Researcher: The target is bacterial phosphopantetheine adenylyltransferase, with this sequence: MKKIVTYPGTFDPITNGHLEIIERASKIFDEVAVLVAKRDEKNTLFSLDERIEIVKSCVTHIKNVKVDKLDKLLVDYLKEHKINLVLRGLRSYKDFEYEKEMFEANITMLKDLEIIFMIATPHTAFISSSLIKEIALNGGDVSQFVPKEVNKRLKEKLRR

The starting minibinder is: SLVEELIKIAKKIEEYAKENGITAKIKADEKTGENVMIFIRMEKLTEKFKELLREFIDVLLEIKQ

Predicted complex (target, then binder):
């Protein structure tokens, strides 16, 4: 049977850490569905449409990756598409405790839900979208932490 | 060595999981020995399982430098 894994996140923006996880997953699963979560636009640098466009541009070289928006409960998306696999990255044990809390309701609503954790590699473990935004907002060079298209879009968005 | 310690903890996790009806498996990239993944069904997790998992993650992160 075809094994499809979902990778939900805000991706504001996608980082080299995210891309590495997507690339690793693409080698193991038949398809990776990257799910870009809708968020309150006041709390993101990029709009939902911008985030989707950017993620798509960063994964064009990977044939078995699809990008979709997540504008409903994750469980509802999973049920609708008949998928039971969710991929999350971990940078520490604290991340695991957070993920457990966030998924308790999902586990109750979807009994066959399976969560797959990928442990961040050393060179990407410190990279977060929040750190990237903080550095860029203060005029720092983030080119080594994000895909080339993200670096371009950050400069355009922050235009300084 | 920290690698030997990591392997010991991984075996403890899988053995504990098997004995307690927890679905958990640890995999690494066959070519590099990197890219550690942990497959978990989040049901029936015990405090002991979480302690082992914490120990595993902490050791893995120490190896990276």
């Amino acid at each position: 049977m075809k094994k499809i894994v979902t990778y939900p996140g805000t991706f504001d923006p996608i980082t080299n850490g995210h891309l590495e996880i997507i690339e690793r997953a693409s080698k193991i699963f038949d398809e990776v569905a990257v799910l870009v979560a809708k968020r309150d636009e006041k709390n993101t640098l990029f709009s939902l449409d911008e985030r989707i466009e950017i993620v798509k541009s960063c994964v064009t070289h990977i044939k078995n990756v699809k990008v979709d928006k997540l504008d409903k409960l994750l469980v509802d998306y999973l049920k609708e598409h008949k998928i039971n696999l969710v991929l999350r990255g971990l940078r520490s044990y604290k991340d695991f405790e957070y993920e457990k809390e966030m998924f308790e309701a999902n586990i109750t609503m979807l009994k066959d839900l399976e969560i797959i954790f990928m442990i961040a590699t050393p060179h990407t473990a410190f990279i977060s979208s929040s750190l990237i935004k903080e550095i860029a907002l203060n005029g720092g060079d983030v080119s080594q932490f994000v895909p080339k298209e993200v670096n371009k879009r950050l400069k355009e968005k922050l235009r300084r | 060595s920290l690698v030997e310690e990591l392997i010991k903890i991984a075996k403890k996790i899988e053995e504990y999981a098997k004995e307690n009806g927890i679905t958990a498996k640890i995999k690494a990239d066959e070519k590099t020995g990197e890219n550690v993944m942990i497959f978990i069904r989040m049901e029936k997790l015990t405090e002991k399982f979480k302690e082992l998992l914490r120990e595993f993650i902490d050791v893995l992160l120490e190896i990276k430098q």

Modeller: Every structure and outcome here is a computed prediction, not a measurement.

Researcher: Does L to F at position 53 of the binder bring stronger predicted binding than the starting design?

Modeller: No, it comes out about level. In the binder's second helix, L53 rests against the target's F96, and the larger ring also reaches L90 and Y93. Elsewhere, binder N35 loses hold of target R24, and binder M42 trades I107 for F103, so gains and losses may cancel. The start remains the working design.

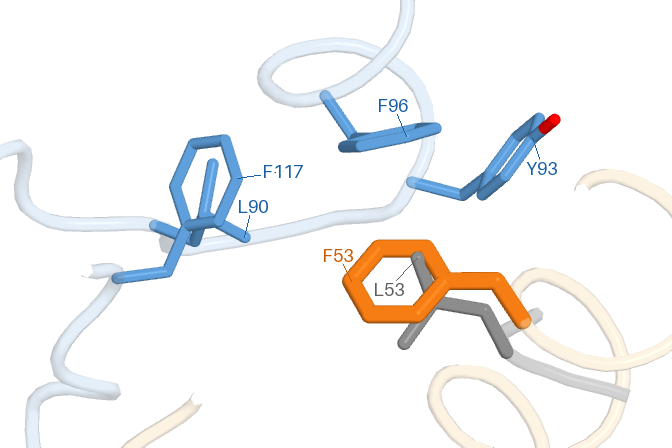
L to F at position 53 beside target L90, Y93, F96 and F117, with the old side chain gray, the new one orange and the target's residues blue. Throughout, dashed lines are the polar contacts of just the one model drawn; the text follows the consensus of the predictions, so the two can differ.

Researcher: Do V to L at position 36 and R to Q at position 41 weaken binding?

Modeller: Yes, they are predicted to, and no reliable pose emerges. The binder's loop residue V36 only brushes the target. R41, on the binder's second strand, hydrogen-bonds to the backbone of target K111 and D112 and lies against E114. Glutamine is shorter and uncharged, which may suit that acidic spot less, but either change could be responsible.

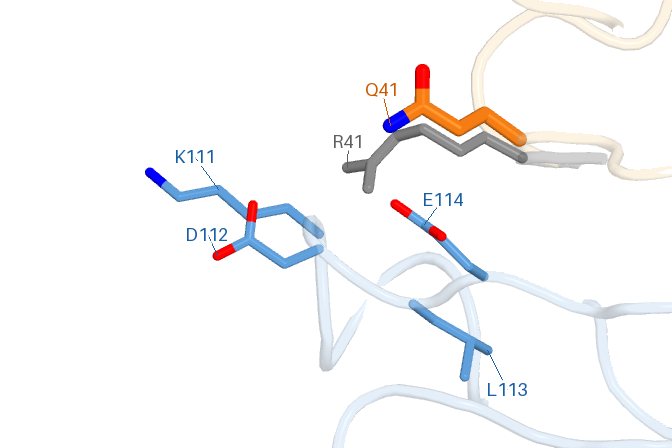
R to Q at position 41, with target K111, D112, L113 and E114.

Researcher: Do I to R at position 38 and L to M at position 61 strengthen or weaken the complex?

Modeller: They weaken it in the prediction, leaving its arrangement uncertain. Binder I38 pairs backbone to backbone with target F117, joining strand to strand, while L61 in the helix only grazes target R91 and S92. A charge beside that hydrophobic strand could be costly, though the two changes aren't separated.

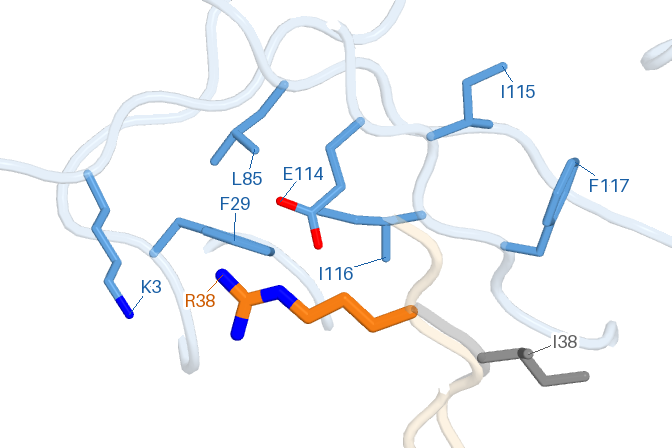
I to R at position 38, laid onto the earlier design's pose, near target I115, I116 and F117.

Researcher: Does N to H at position 35 give stronger binding than the working design?

Modeller: No, predicted binding weakens, and the binder finds no dependable placement. Its loop residue N35 hydrogen-bonds to target R24, and a bulkier ring may fit poorly there. Yet the F53 candidate loses that bond without falling behind, so the contact alone doesn't explain this.

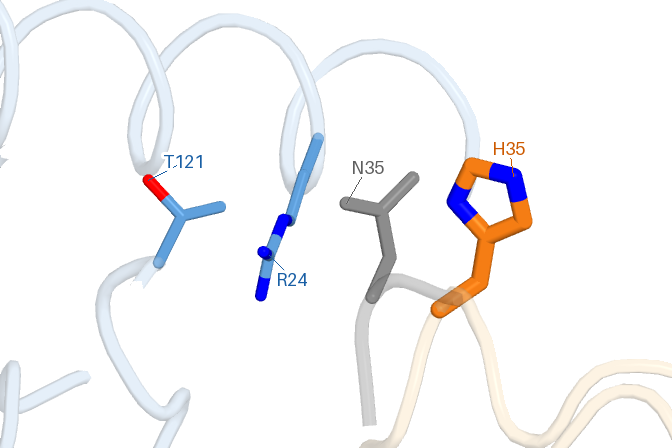
N to H at position 35, with target R24 and T121.

Researcher: Does R to N at position 41 weaken binding?

Modeller: Yes, according to the model, which cannot settle on a pose. This time the arginine is replaced alone, so it does matter. Asparagine probably lacks the reach to bond to the target backbone at K111 and D112, and it offers no positive charge to E114.

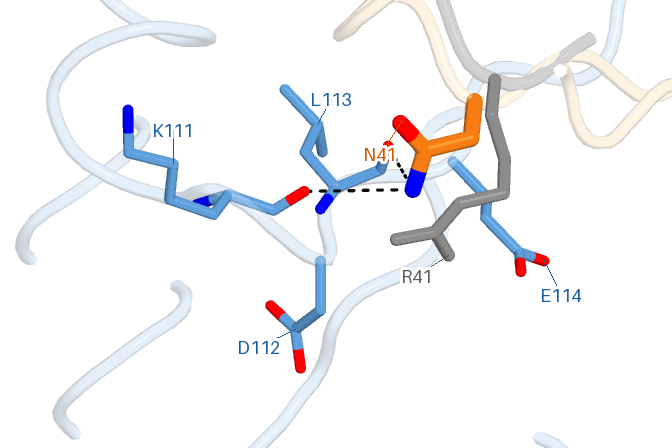
R to N at position 41, with target K111, D112, L113 and E114.

Researcher: Do L to E at position 45 and K to L at position 50 strengthen or weaken the complex?

Modeller: Neither, as computed, but the binder docks differently. Before, its loop residue L45 skims target F96 and its helix residue K50 leans on that ring. Now E45 meets target R24 and forms a salt bridge with K27, while L50 brushes K27 and I28. That says little about the original site, and neither change is kept.

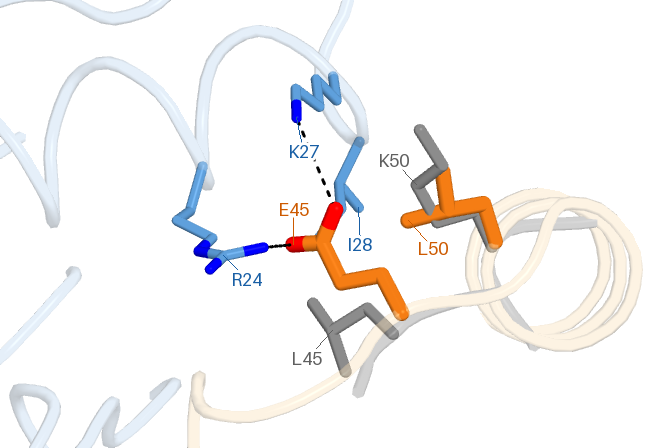
K to L at position 50 and L to E at position 45, with the old binder laid onto the new pose, near target R24, K27 and I28.

Researcher: Does F to R at position 39 bring stronger binding than the working design?

Modeller: Yes, predicted binding is far stronger. On the binder's second strand, F39 lies against target F29 and I116. Arginine gives up F29 but keeps I116, and adds a salt bridge with E114. That pairing plausibly outweighs the like charge of target K3 nearby and the loss of binder N35's bond to R24. The working design now carries R39.

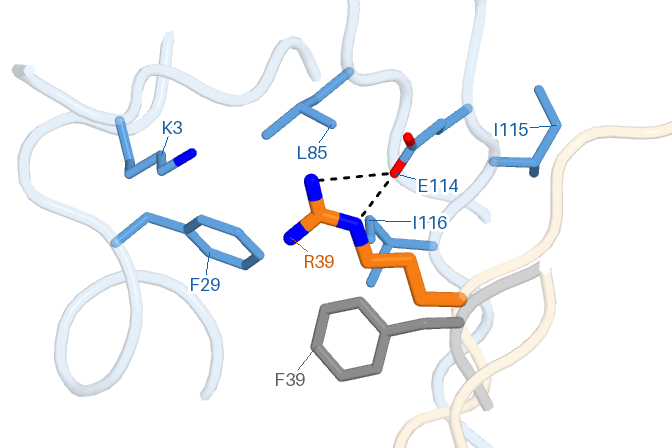
F to R at position 39, with target K3, F29, E114 and I116.

Researcher: Do M to E at position 42 and L to Y at position 60 weaken binding?

Modeller: Yes, the predicted drop is large. Binder M42, in the loop after the strand, nestles among target F96, K100, I107, I115 and F117, whereas glutamate only skirts F103 and I107. Binder R41 also loses its bond to K111. In the helix, Y60 touches target I119 just as leucine does. A charge in the greasy pocket is the likelier culprit, though it isn't tested alone.

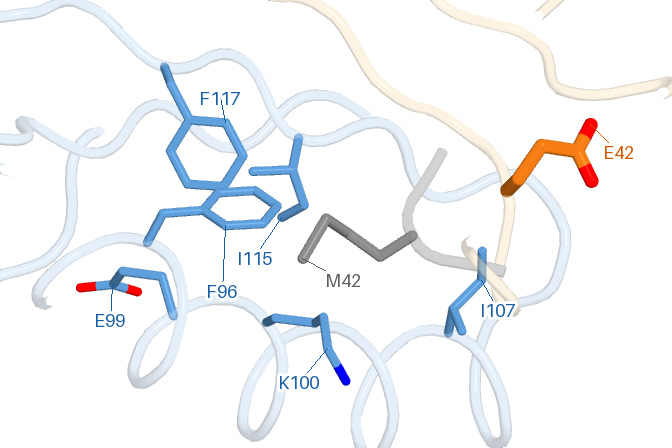
M to E at position 42, with target F96, K100, I107, I115 and F117.

Researcher: Do I to K at position 40 and R to E at position 54 strengthen or weaken the complex?

Modeller: They greatly weaken the modelled complex, and no trustworthy pose remains. Binder I40 pairs with the backbone of target I115 and sits against F96 and F117, while R54 in the helix lies along Y93. Lysine would bring a charge among aromatic rings, and glutamate reverses the charge at 54. Either could do the damage.

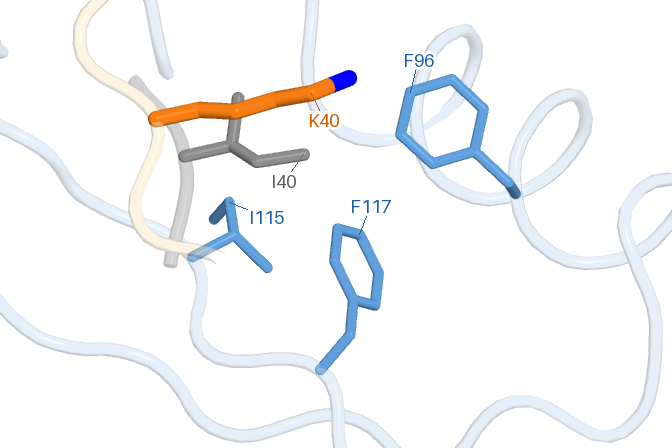
I to K at position 40, laid onto the earlier design's pose, with target F96, I115 and F117.

Researcher: Do R to V at position 41 and K to W at position 64 give stronger binding than the working design?

Modeller: No, binding is expected to be much weaker. Valine still touches target E114, but its side chain cannot hydrogen-bond to K111. At the end of the binder's helix, tryptophan keeps lysine's contact with target P122 and adds T121. The result fits a need for arginine at 41, although W64 may contribute.

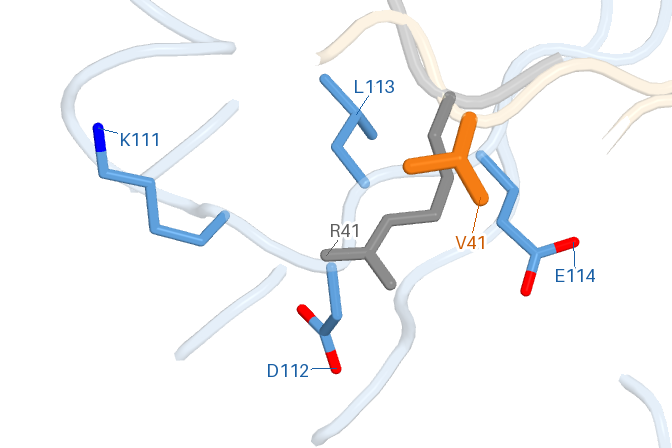
R to V at position 41, with target K111, D112, L113 and E114.

Researcher: Do R to F at position 39 and E to L at position 43 weaken binding?

Modeller: Yes, sharply in the prediction, with no convincing pose. Restoring phenylalanine removes the salt bridge to target E114. The binder's loop residue E43 hardly reaches target I107, but the starting design docks with F39, so L43 seems to do further harm that the contacts don't explain.

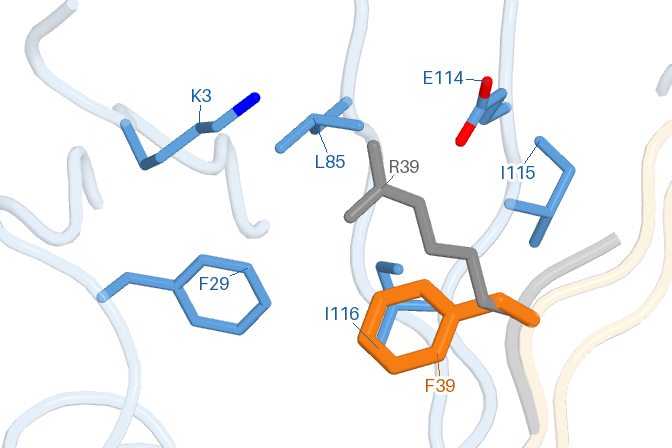
R to F at position 39, laid onto the earlier design's pose, with target K3, F29, E114 and I116.

Researcher: Does R to K at position 54 strengthen or weaken the complex?

Modeller: Neither, in the model. Both side chains extend from the binder's helix along target Y93, so a long, positively charged residue of either kind appears to serve. The working design keeps R54.

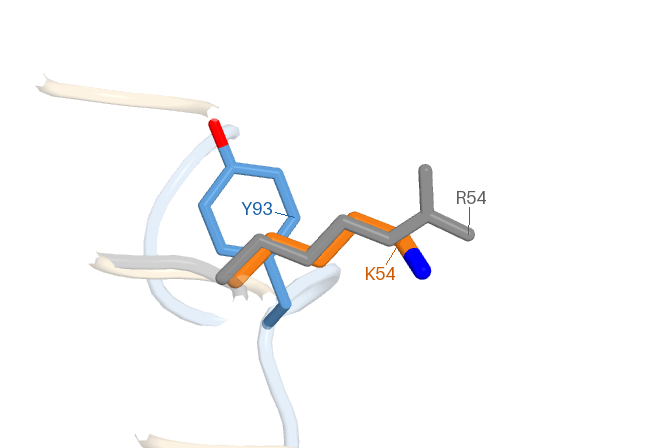
R to K at position 54, beside target Y93.

Researcher: Does K to P at position 64 bring stronger binding than the working design?

Modeller: No, computed binding weakens. Lysine rests against target P122, whereas proline makes no lasting contact and the binder's Q65 takes over. Proline lacks a backbone amide hydrogen and may unsettle the end of the helix.

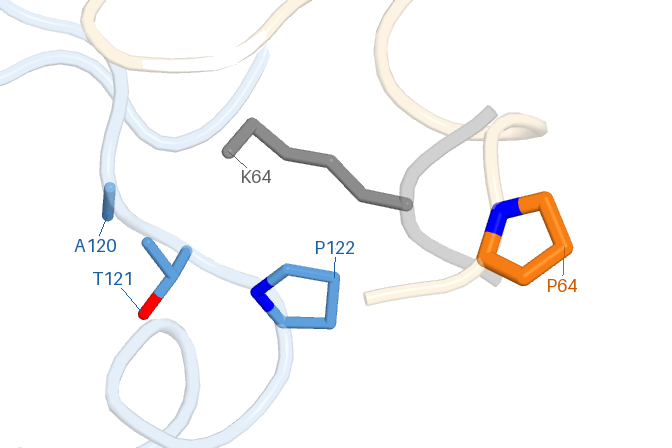
K to P at position 64, with target A120, T121 and P122.

Researcher: Do K to N at position 44 and K to E at position 50 weaken binding?

Modeller: No, they are predicted to strengthen it. Binder loop position 44 has no stable contact either way. In the helix, K50 leans on target F96, while E50 hydrogen-bonds to Y93 and forms a salt bridge with K100. Binder M42 also gains F103. Putting an acid near the target's lysine is a plausible reason, though N44 may help indirectly. Both changes join the working design.

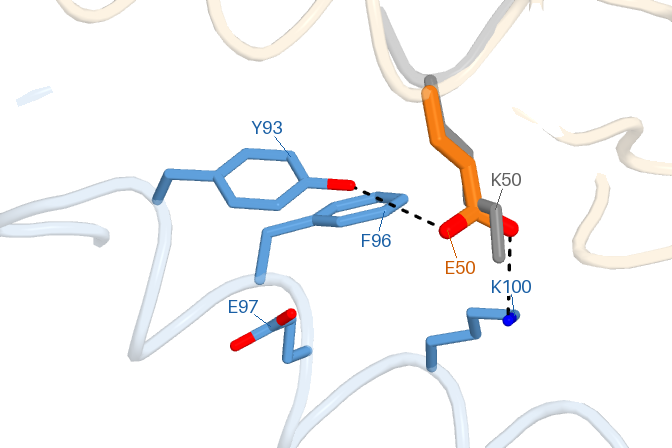
K to E at position 50, with target Y93, F96, E97 and K100.

Researcher: Do I to V at position 40 and E to Q at position 50 strengthen or weaken the complex?

Modeller: Neither, by this prediction. Valine keeps the backbone pairing with target I115 and the contact with F117, but loses F96. Glutamine still lies against target K100, without the salt bridge or the bond to Y93. So those bonds look dispensable here, and simply removing the lysine at 50 may explain part of the earlier gain. The working design keeps I40 and E50.

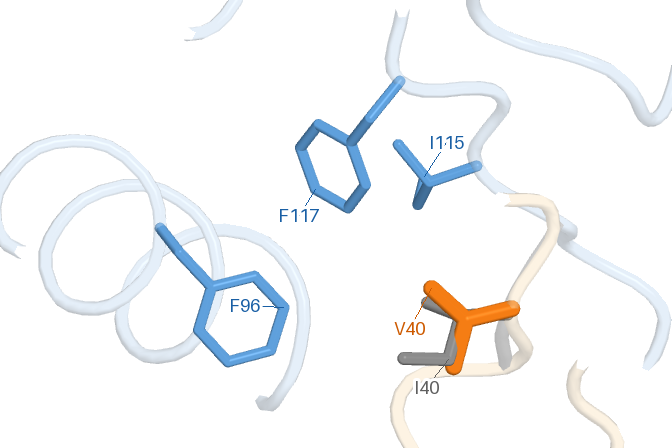
I to V at position 40, with target F96, I115 and F117.

Researcher: Do N to E at position 35 and I to E at position 57 give stronger binding than the working design?

Modeller: No, predicted binding falls a long way. Either residue at binder position 35 only grazes target R24. In the helix, I57 covers target S92 and Y93, and glutamate retains only Y93. Binder I40 also loses F96, R41 its bond to K111, and M42 its contact with F117. A charge at 57 may disturb the hydrophobic face, but the changes come together.

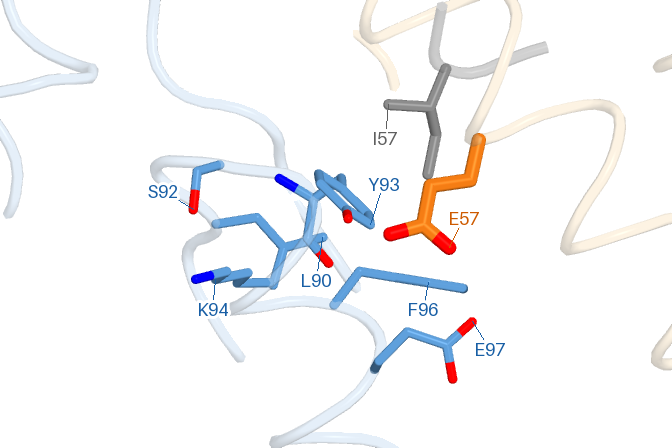
I to E at position 57, with target L90, S92, Y93 and F96.

Researcher: Do E to S at position 50 and R to Q at position 54 weaken binding?

Modeller: Yes, heavily in the model. Serine loses the salt bridge but still has hydrogen bonds with target Y93 and K100, and Q54 still touches Y93. Binder L53 slips off that ring, and R41 loses its bond to K111. The Q50 candidate tolerates losing the salt bridge, so the shorter side chains or the missing charge at 54 may matter more. The contacts don't settle which.

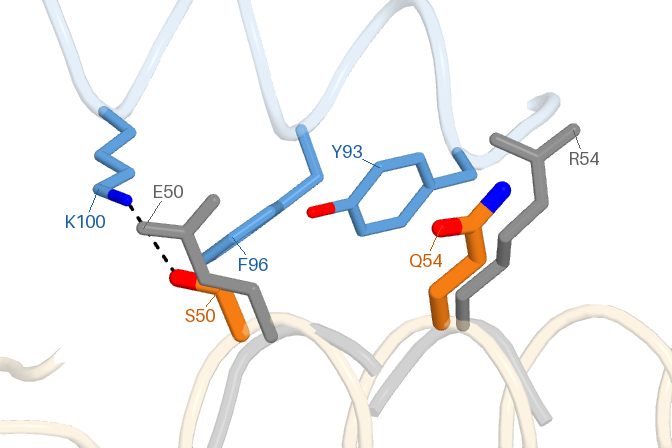
E to S at position 50 and R to Q at position 54, with target Y93, F96 and K100.

Researcher: Which design is best overall?

Modeller: The one with F to R at position 39, K to N at position 44 and K to E at position 50. Its interface is confidently modelled, and it is predicted to bind far better than the start. Its sequence is: SLVEELIKIAKKIEEYAKENGITAKIKADEKTGENVMIRIRMENLTEKFEELLREFIDVLLEIKQ

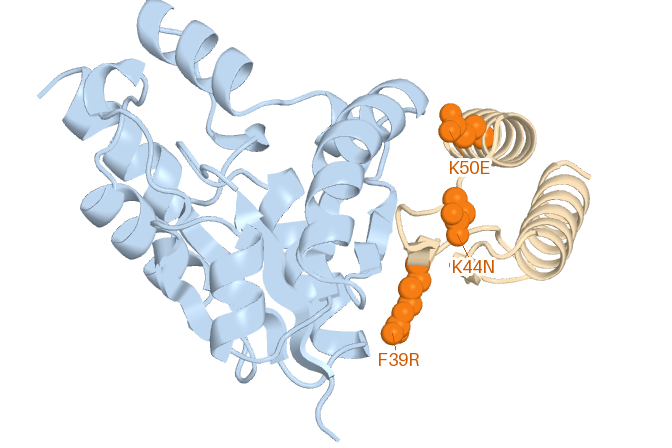
The whole final complex, with the target pale blue, the binder pale orange and side chains that differ from the start as orange spheres.

Researcher: What does this target want from a binder?

Modeller: The predictions favor a strand that pairs through binder positions 38 and 40 with target F117 and I115. Hydrophobic side chains suit those positions, with isoleucine or valine at 40, and methionine at 42 fills the pocket around target F96 and F117. Arginine at 39 pairs with target E114, the clearest single gain, and arginine at 41 reaches the backbone of K111.

On the helix, they favor hydrophobic residues at 53 and 57 against target Y93, arginine or lysine at 54, and glutamate or glutamine at 50 facing K100. They argue against shortening R41, histidine at 35 and proline at 64. Charges at 38, 40, 42 and 57 also look best avoided, although each appears only alongside another change.